# Substitutions at a nanobody interface with a PepSY domain

## The starting interface

The starting design was a 123-residue nanobody that laid its CDR3 loop along a strand of the target, a PepSY domain-containing protein from the Rhizobium/Agrobacterium group. All structures and binding outcomes were computed, and none was measured.

Target sequence: MFKTALAGALTLAALSSLALSSPALADDDNAACTKEPKAKWMTTEAISAKAVAAGYKDVKKVKVEGTCYEVYAKTAKNERAEVVMNPMTGDVVKVETSE

Starting design: QVQLVESGGGLVQAGGSLRLSCAASGSIYNDNRMGWYRQAPGKERELVAAISRGGSATYADSVKGRFTISRDNAKNTVYLQMNSLKPEDTAVYYCNFTQTYYKGGTEVVDFYWGKGTPVTVSS

Here is the predicted structure of the unmutated complex.
């Protein structure tokens, strides 16, 4: 009966570390796609498949641009498109089109 | 520039076999991959198999154990041996060639596609 108070105090100390895990909302590079190292990125073949699933076609080139893939393809209307994609998720971040 | 010439498609009964070939010519860099994609009517183009110059191969789950990719580096030619064919393998099969180089410190991958070869598997 005399040791129950010591066990309770140790468990409360572990809970205080969870309060420090509040999400940091700031990305210091708003053009950045990911903070993950390139070794974790999907392959260029996989990112090209994601671009096609997003409705682009005729993928000609993929460039590594900073923390992003830049995919050179065509829109459904045959416009040239530079599609900036998140290499971890395959999400389209930005598209620039030209004729 | 790289040109791709595909051959070997056609009509085959379920359970049968076909062998696809694709020859690459032109400005070939050492860091390249060759592969096959397919597109069935009303579906998106999907990877079937790819192989590096060193012989490391990957396969879609739907074809593992039935299809075998191989390449002849001297001829820059990729082959797809398709065994135990099923009606769901019916598609246009596209040869894919990619090569990697650096330009101004930036990694670049160029993509080349064949015209496609139809494969029909009848039941």
């Amino acid at each position: 009966m005399f040791k129950t108070a010591l066990a309770g105090a140790l468990t409360l100390a572990a809970l205080s570390s969870l309060a420090l895990s509040s999400p940091a909302l700031a990305d210091d590079d708003n053009a950045a796609c990911t903070k993950e190292p390139k070794a974790k990125w999907m392959t260029t073949e996989a990112i090209s498949a994601k671009a096609v699933a997003a409705g682009y076609k005729d993928v000609k080139k993929v460039k590594v641009e900073g923390t992003c893939y830049e995919v050179y393809a065509k829109t459904a209307k045959n416009e040239r498109a530079e599609v900036v994609m998140n290499p971890m998720t395959g999400d389209v971040v930005k598209v620039e089109t030209s004729e | 520039q790289v040109q791709l010439v595909e051959s070997g498609g056609g009509l085959v009964q379920a359970g049968g076999s076909l062998r696809l070939s694709c020859a690459a010519s032109g400005s070939i860099y050492n860091d390249n991959r060759m592969g096959w994609y397919r597109q069935a009517p009303g579906k998106e183009r999907e990877l079937v198999a790819a192989i590096s110059r060193g012989g490391s191969a990957t396969y879609a789950d739907s074809v593992k154990g039935r299809f075998t990719i191989s390449r002849d580096n001297a001829k820059n030619t990729v082959y797809l041996q398709m065994n135990s064919l099923k009606p769901e393998d019916t598609a246009v099969y596209y040869c894919n060639f990619t090569q990697t180089y650096y330009k101004g410190g930036t990694e670049v991958v160029d993509f080349y596609w064949g015209k496609g070869t139809p494969v029909t598997v009848s039941s």

Numbering is sequential along each chain, not by an antibody scheme. Binder residues Glu107, Val109 and Phe111 made backbone hydrogen bonds with target Val64, Val62 and Lys60, respectively, in the manner of paired β-strands. From CDR1, Arg33 reached Glu45 on a target helix. Each variant was made from, and compared with, the current lead, initially this design.

## The helix contact and the lysine-rich strand

Arg33Glu/Phe111Trp changed the salt-bridge partner of target Glu45 and a ring lying against target Thr44, Ser48 and Val59 through Val62. The pair was predicted to strongly disfavor complex formation. No reliable pose emerged. Charge repulsion at Glu45 or crowding by the larger ring could have been responsible.

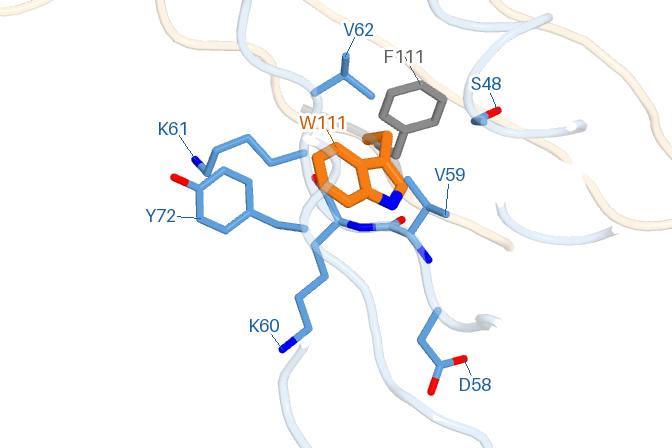
Phe111Trp, laid onto the earlier design's pose near target Ser48 and Val59 to Val62, with the old side chain gray, the new one orange and target residues blue. Each close-up shows one of several predicted models, with close polar atoms joined by dashes; the text goes by what most predictions agree on, which may be fewer bonds.

Tyr101Glu/Thr106His replaced residues that hydrogen-bonded to target Lys61 and rested against target Lys63, respectively. In the prediction, this variant fell far short of the current lead. Its placement was uncertain, leaving no contacts to explain why.

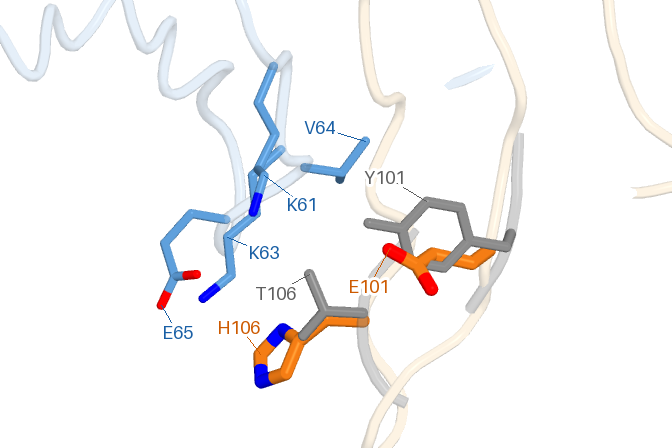
Tyr101Glu/Thr106His near target Lys61, Lys63, Val64 and Glu65.

Tyr101Met/Val108Gly altered the same tyrosine and a valine lying against target Lys61 and Lys63. Modelled binding dropped sharply, and the binder could not be placed with confidence. Methionine lacks the tyrosine hydroxyl, while glycine may have removed packing and loosened the strand.

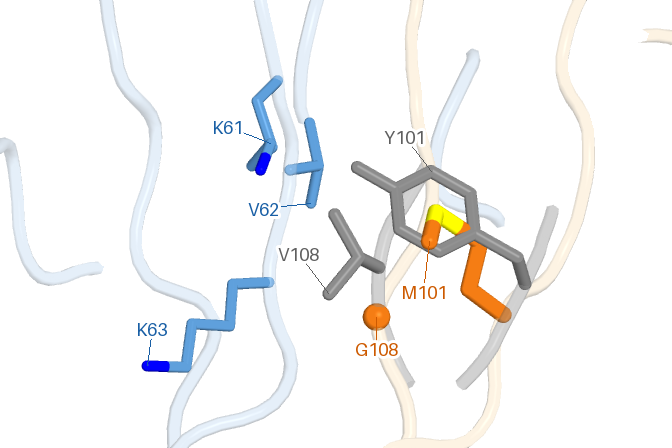
Tyr101Met/Val108Gly beside target Lys61, Val62 and Lys63.

Asp110Ile removed the carboxylate that formed a salt bridge with target Lys61. It was predicted to hinder complex formation severely, and gave no dependable pose. A branched hydrocarbon probably suited these lysine-rich surroundings poorly.

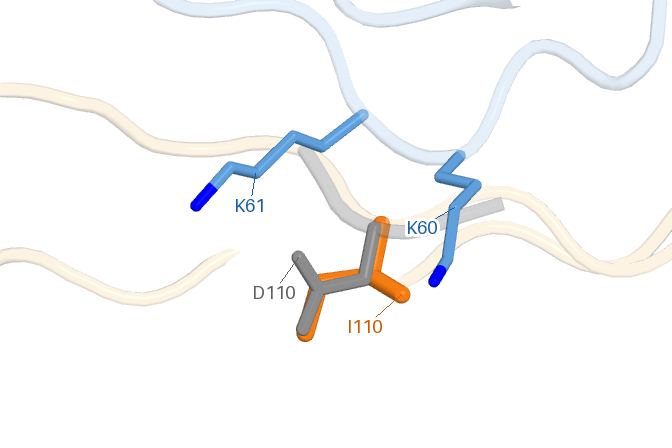
Asp110Ile beside target Lys60 and Lys61.

Val108Gln/Val109Glu exchanged the valine touching target Lys61 and Lys63 and the valine touching target Thr44. The variant was computed to underperform the current lead by a wide margin. Its pose was unresolved, but a long, charged side chain may have been hard to accommodate beside Thr44.

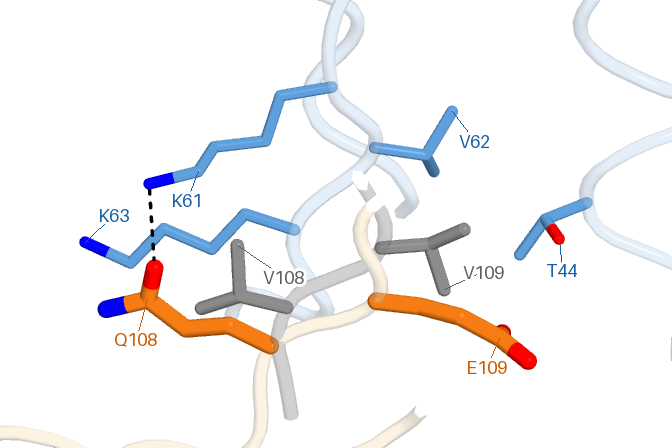
Val108Gln/Val109Glu near target Thr44 and Lys61 to Lys63.

Arg33Tyr/Val108Gln/Val109Asp changed both valines again, along with the arginine paired with target Glu45. Predicted binding fell steeply, with no trustworthy placement. Loss of the salt bridge and loss of nonpolar packing were both plausible causes.

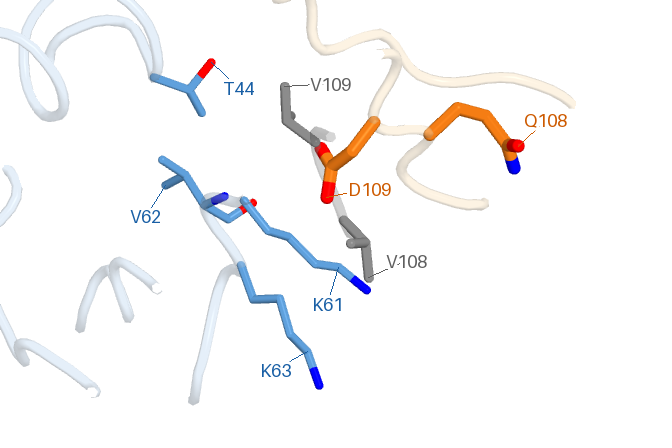
Val108Gln and Val109Asp near target Thr44 and Lys61 to Lys63.

Tyr101Ala/Asp110Glu replaced both polar partners of target Lys61. The pair was predicted to disfavor complex formation, though less severely than the preceding variants. The pose again remained uncertain. Keeping a negative charge at position 110 may have softened the loss, but its effect was not isolated.

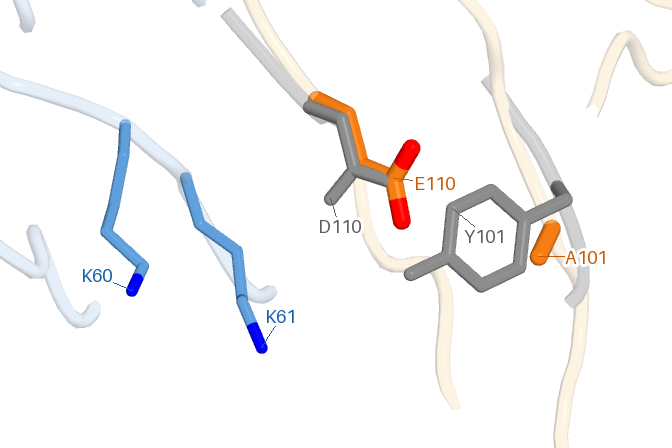
Tyr101Ala/Asp110Glu beside target Lys60 and Lys61.

## The two faces of the CDR3 strand

Val108Trp enlarged the side chain lying against target Lys61 and Lys63. It was predicted to outperform the starting design and became the current lead. Trp108 kept both lysine contacts and reached target Tyr72, while binder Phe111 gained contact with target Glu45. The broad indole probably covered the lysines' hydrocarbon stems more fully. Binder Tyr101 and Asp110 lost their polar bonds to Lys61, suggesting that these were dispensable with tryptophan present.

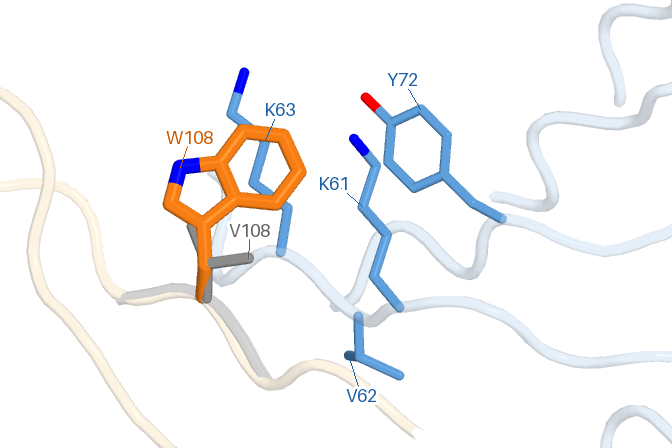
Val108Trp with target Lys61, Lys63 and Tyr72.

Asn96Leu/Glu107Gln/Val109Thr changed an asparagine that grazed target Glu45, a glutamate that paired with target Lys38 and touched Val64, and the valine against target Thr44. Modelled binding rose, and all three substitutions were carried forward. Leu96 remained marginal, and Gln107 replaced the salt bridge with a hydrogen bond to Lys38. Thr109 kept its packing and backbone pairing while adding a hydrogen bond to Thr44. A hydroxyl on a valine-sized side chain plausibly helped, although the gain could not be assigned to one substitution.

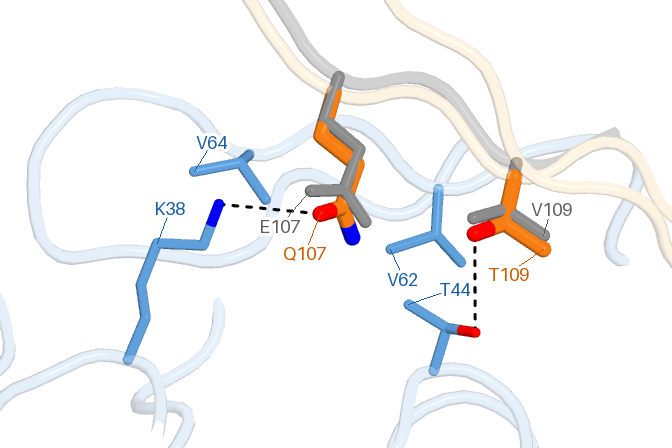
Glu107Gln and Val109Thr with target Lys38, Thr44, Val62 and Val64.

Phe111Tyr added a hydroxyl to the ring seated between target helix residues Thr44, Glu45 and Ser48 and target Val59, Lys60 and Val62. It was predicted to strongly disfavor complex formation. Tyr111 hydrogen-bonded to Ser48 and touched target Lys61, but no longer lay against Thr44 or Glu45. A hydrogen bond that binder Thr98 made to Glu45 in the current lead also disappeared. Accommodating the hydroxyl apparently cost more along the helix than the new bond returned.

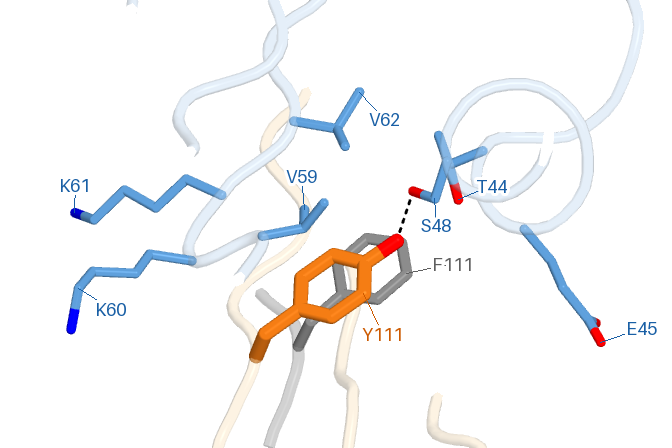
Phe111Tyr among target Thr44, Glu45, Ser48 and Val59 to Val62.

Thr58Glu/Trp108Ile altered a CDR2 residue with no persistent target contact and the tryptophan spanning target Lys61, Lys63 and Tyr72. The variant roughly matched the current lead in predicted binding and was not retained. Glu58 made no lasting contact, and Ile108 kept both lysines but lost Tyr72. Nonpolar cover of the lysines may therefore have mattered more than reaching Tyr72, unless Glu58 offset a loss.

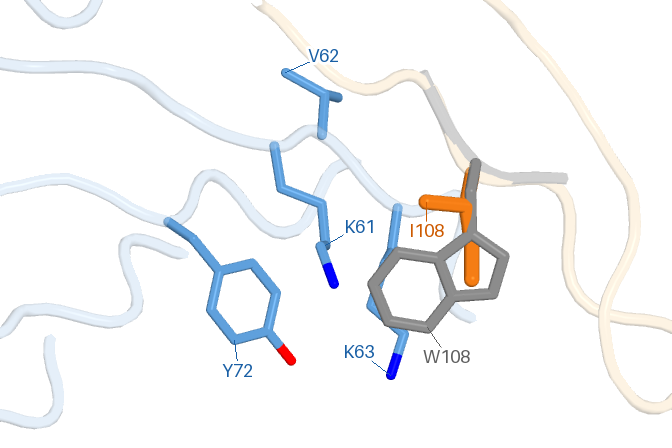
Trp108Ile with target Lys61, Lys63 and Tyr72.

## Positions facing the target helix

Arg33Lys/Phe111Tyr changed the salt-bridge partner of target Glu45 and the ring between the target helix and strand. Computed binding moved far downward. Lys33 preserved the salt bridge, and Tyr111 hydrogen-bonded to target Ser48 and the Thr44 backbone. However, ring packing against Thr44 and Glu45 was lost again, as was the bond from binder Thr98. The tyrosine, damaging on its own, was the likely cause.

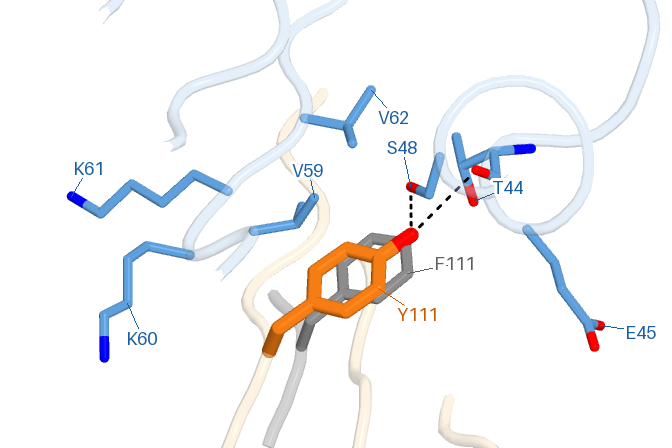
Phe111Tyr in the Arg33Lys/Phe111Tyr variant, near target Thr44, Glu45, Ser48 and Val59 to Val62.

Thr58Glu/Leu96Lys combined the noncontacting CDR2 position with the leucine that only brushed target Glu45. The pair was predicted to favor complex formation, and this variant became the current lead. Glu58 still had no stable contact and Lys96 remained at the fringe of Glu45, so direct contacts did not explain the gain. Longer-range attraction between that lysine and Glu45 was possible, but neither substitution was tested alone.

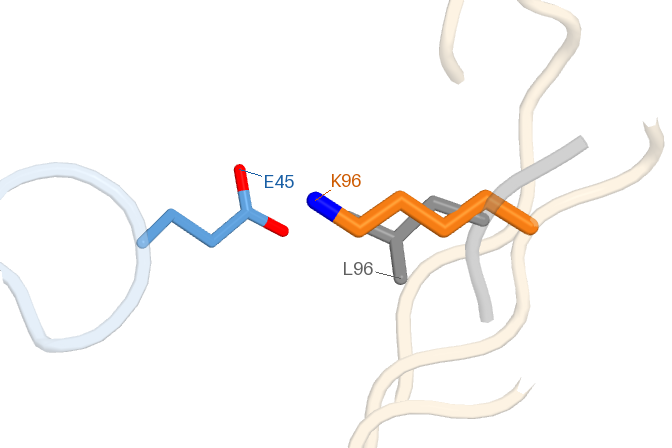
Leu96Lys near target Glu45.

Thr109Ile replaced the threonine that both touched and hydrogen-bonded to target Thr44. The variant was predicted to fall well behind the current lead. Ile109 kept its backbone pairing and lay against target Thr44 and Val62, but the side-chain hydrogen bond was gone. Binder Thr98 and Phe111 lost their contacts with target Glu45, and binder Thr106 lost a hydrogen bond to the target Val64 backbone. The spread of these losses suggested that extra bulk, as well as the missing hydroxyl, disturbed the fit.

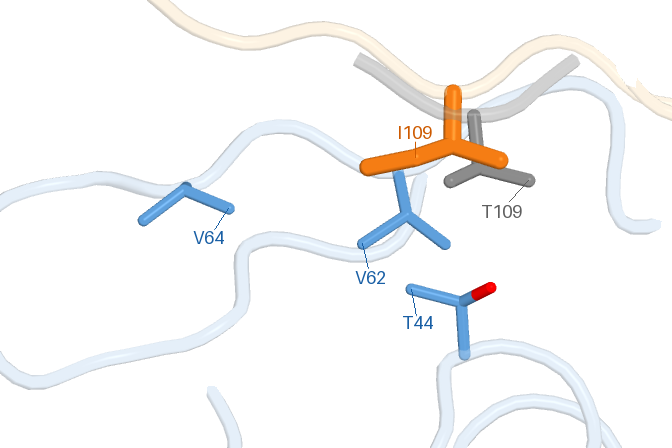
Thr109Ile with target Thr44, Val62 and Val64.

Thr109Gly/Phe111Tyr removed the side chain bonded to target Thr44 and modified the ring between helix and strand. Modelled binding declined sharply, and no reliable pose was found. Glycine may have added flexibility and lost packing to the penalty already seen for tyrosine.

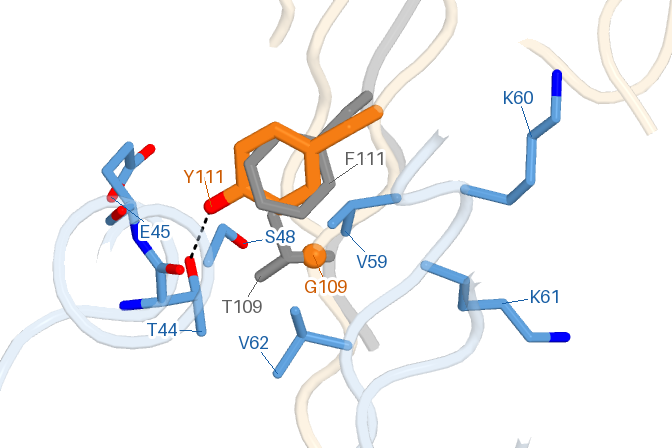
Thr109Gly/Phe111Tyr near target Thr44, Glu45, Ser48 and Val59 to Val62.

Thr106Asn/Asp110Ser/Phe111Trp changed a threonine contacting target Lys63 and the Val64 backbone, an aspartate now only skimming target Lys60 and Lys61, and the same ring. The set was predicted to strongly disfavor complex formation. Asn106 kept only the Lys63 contact, and Ser110 stayed peripheral. Trp111 retained the ring's contacts except target Glu45, while binder Thr98 and Thr109 lost their hydrogen bonds to the helix. The larger ring may have pushed the binder away from the helix, although its effect was not isolated.

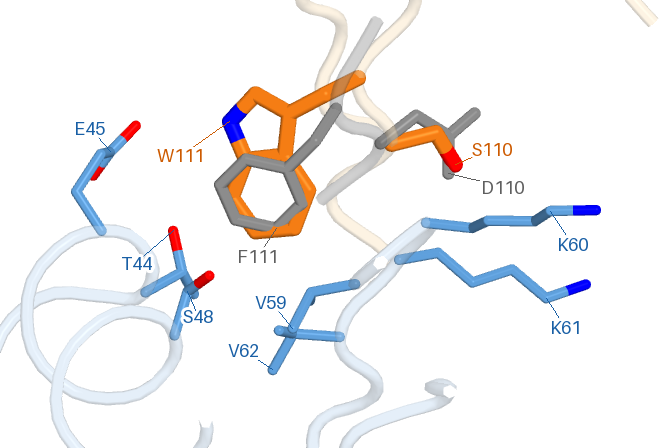
Asp110Ser and Phe111Trp near target Thr44, Glu45, Ser48 and Val59 to Val62.

## The final interface

The best design carried Thr58Glu/Asn96Lys/Glu107Gln/Val108Trp/Val109Thr. Its predicted binding was far better than that of the starting design, and its interface was modelled with confidence.

Final design: QVQLVESGGGLVQAGGSLRLSCAASGSIYNDNRMGWYRQAPGKERELVAAISRGGSAEYADSVKGRFTISRDNAKNTVYLQMNSLKPEDTAVYYCKFTQTYYKGGTQWTDFYWGKGTPVTVSS

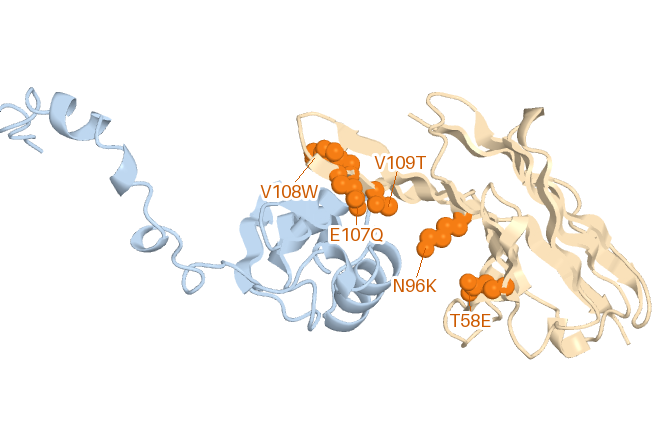
The final complex, with the target pale blue, the binder pale orange and side chains differing from the start as orange spheres.

The predictions favored a CDR3 strand paired through binder positions 107, 109 and 111 with the backbone of target Val64, Val62 and Lys60. On one face, position 108 was best served by a sizeable hydrophobic side chain over target Lys61 and Lys63, namely tryptophan or possibly isoleucine. On the other, the preferred arrangement placed compact, hydroxyl-bearing Thr109 against target Thr44 and Phe111 between helix and strand. Binder Thr98 and Thr106 supplied supporting hydrogen bonds, Gln107 rested on target Val64, and positive residues at binder positions 33 and 96 appeared compatible with target Glu45.

The predictions argued most directly against tyrosine at 111, isoleucine at 109 and, in the starting design, isoleucine at 110. Tryptophan at 111, glycine or glutamine at 108, and glycine or acidic residues at 109 also fared poorly, but were tested only in combinations. Overall, the models favored preserving the close fit along the target helix over adding bulk or hydrogen bonds that disturbed it.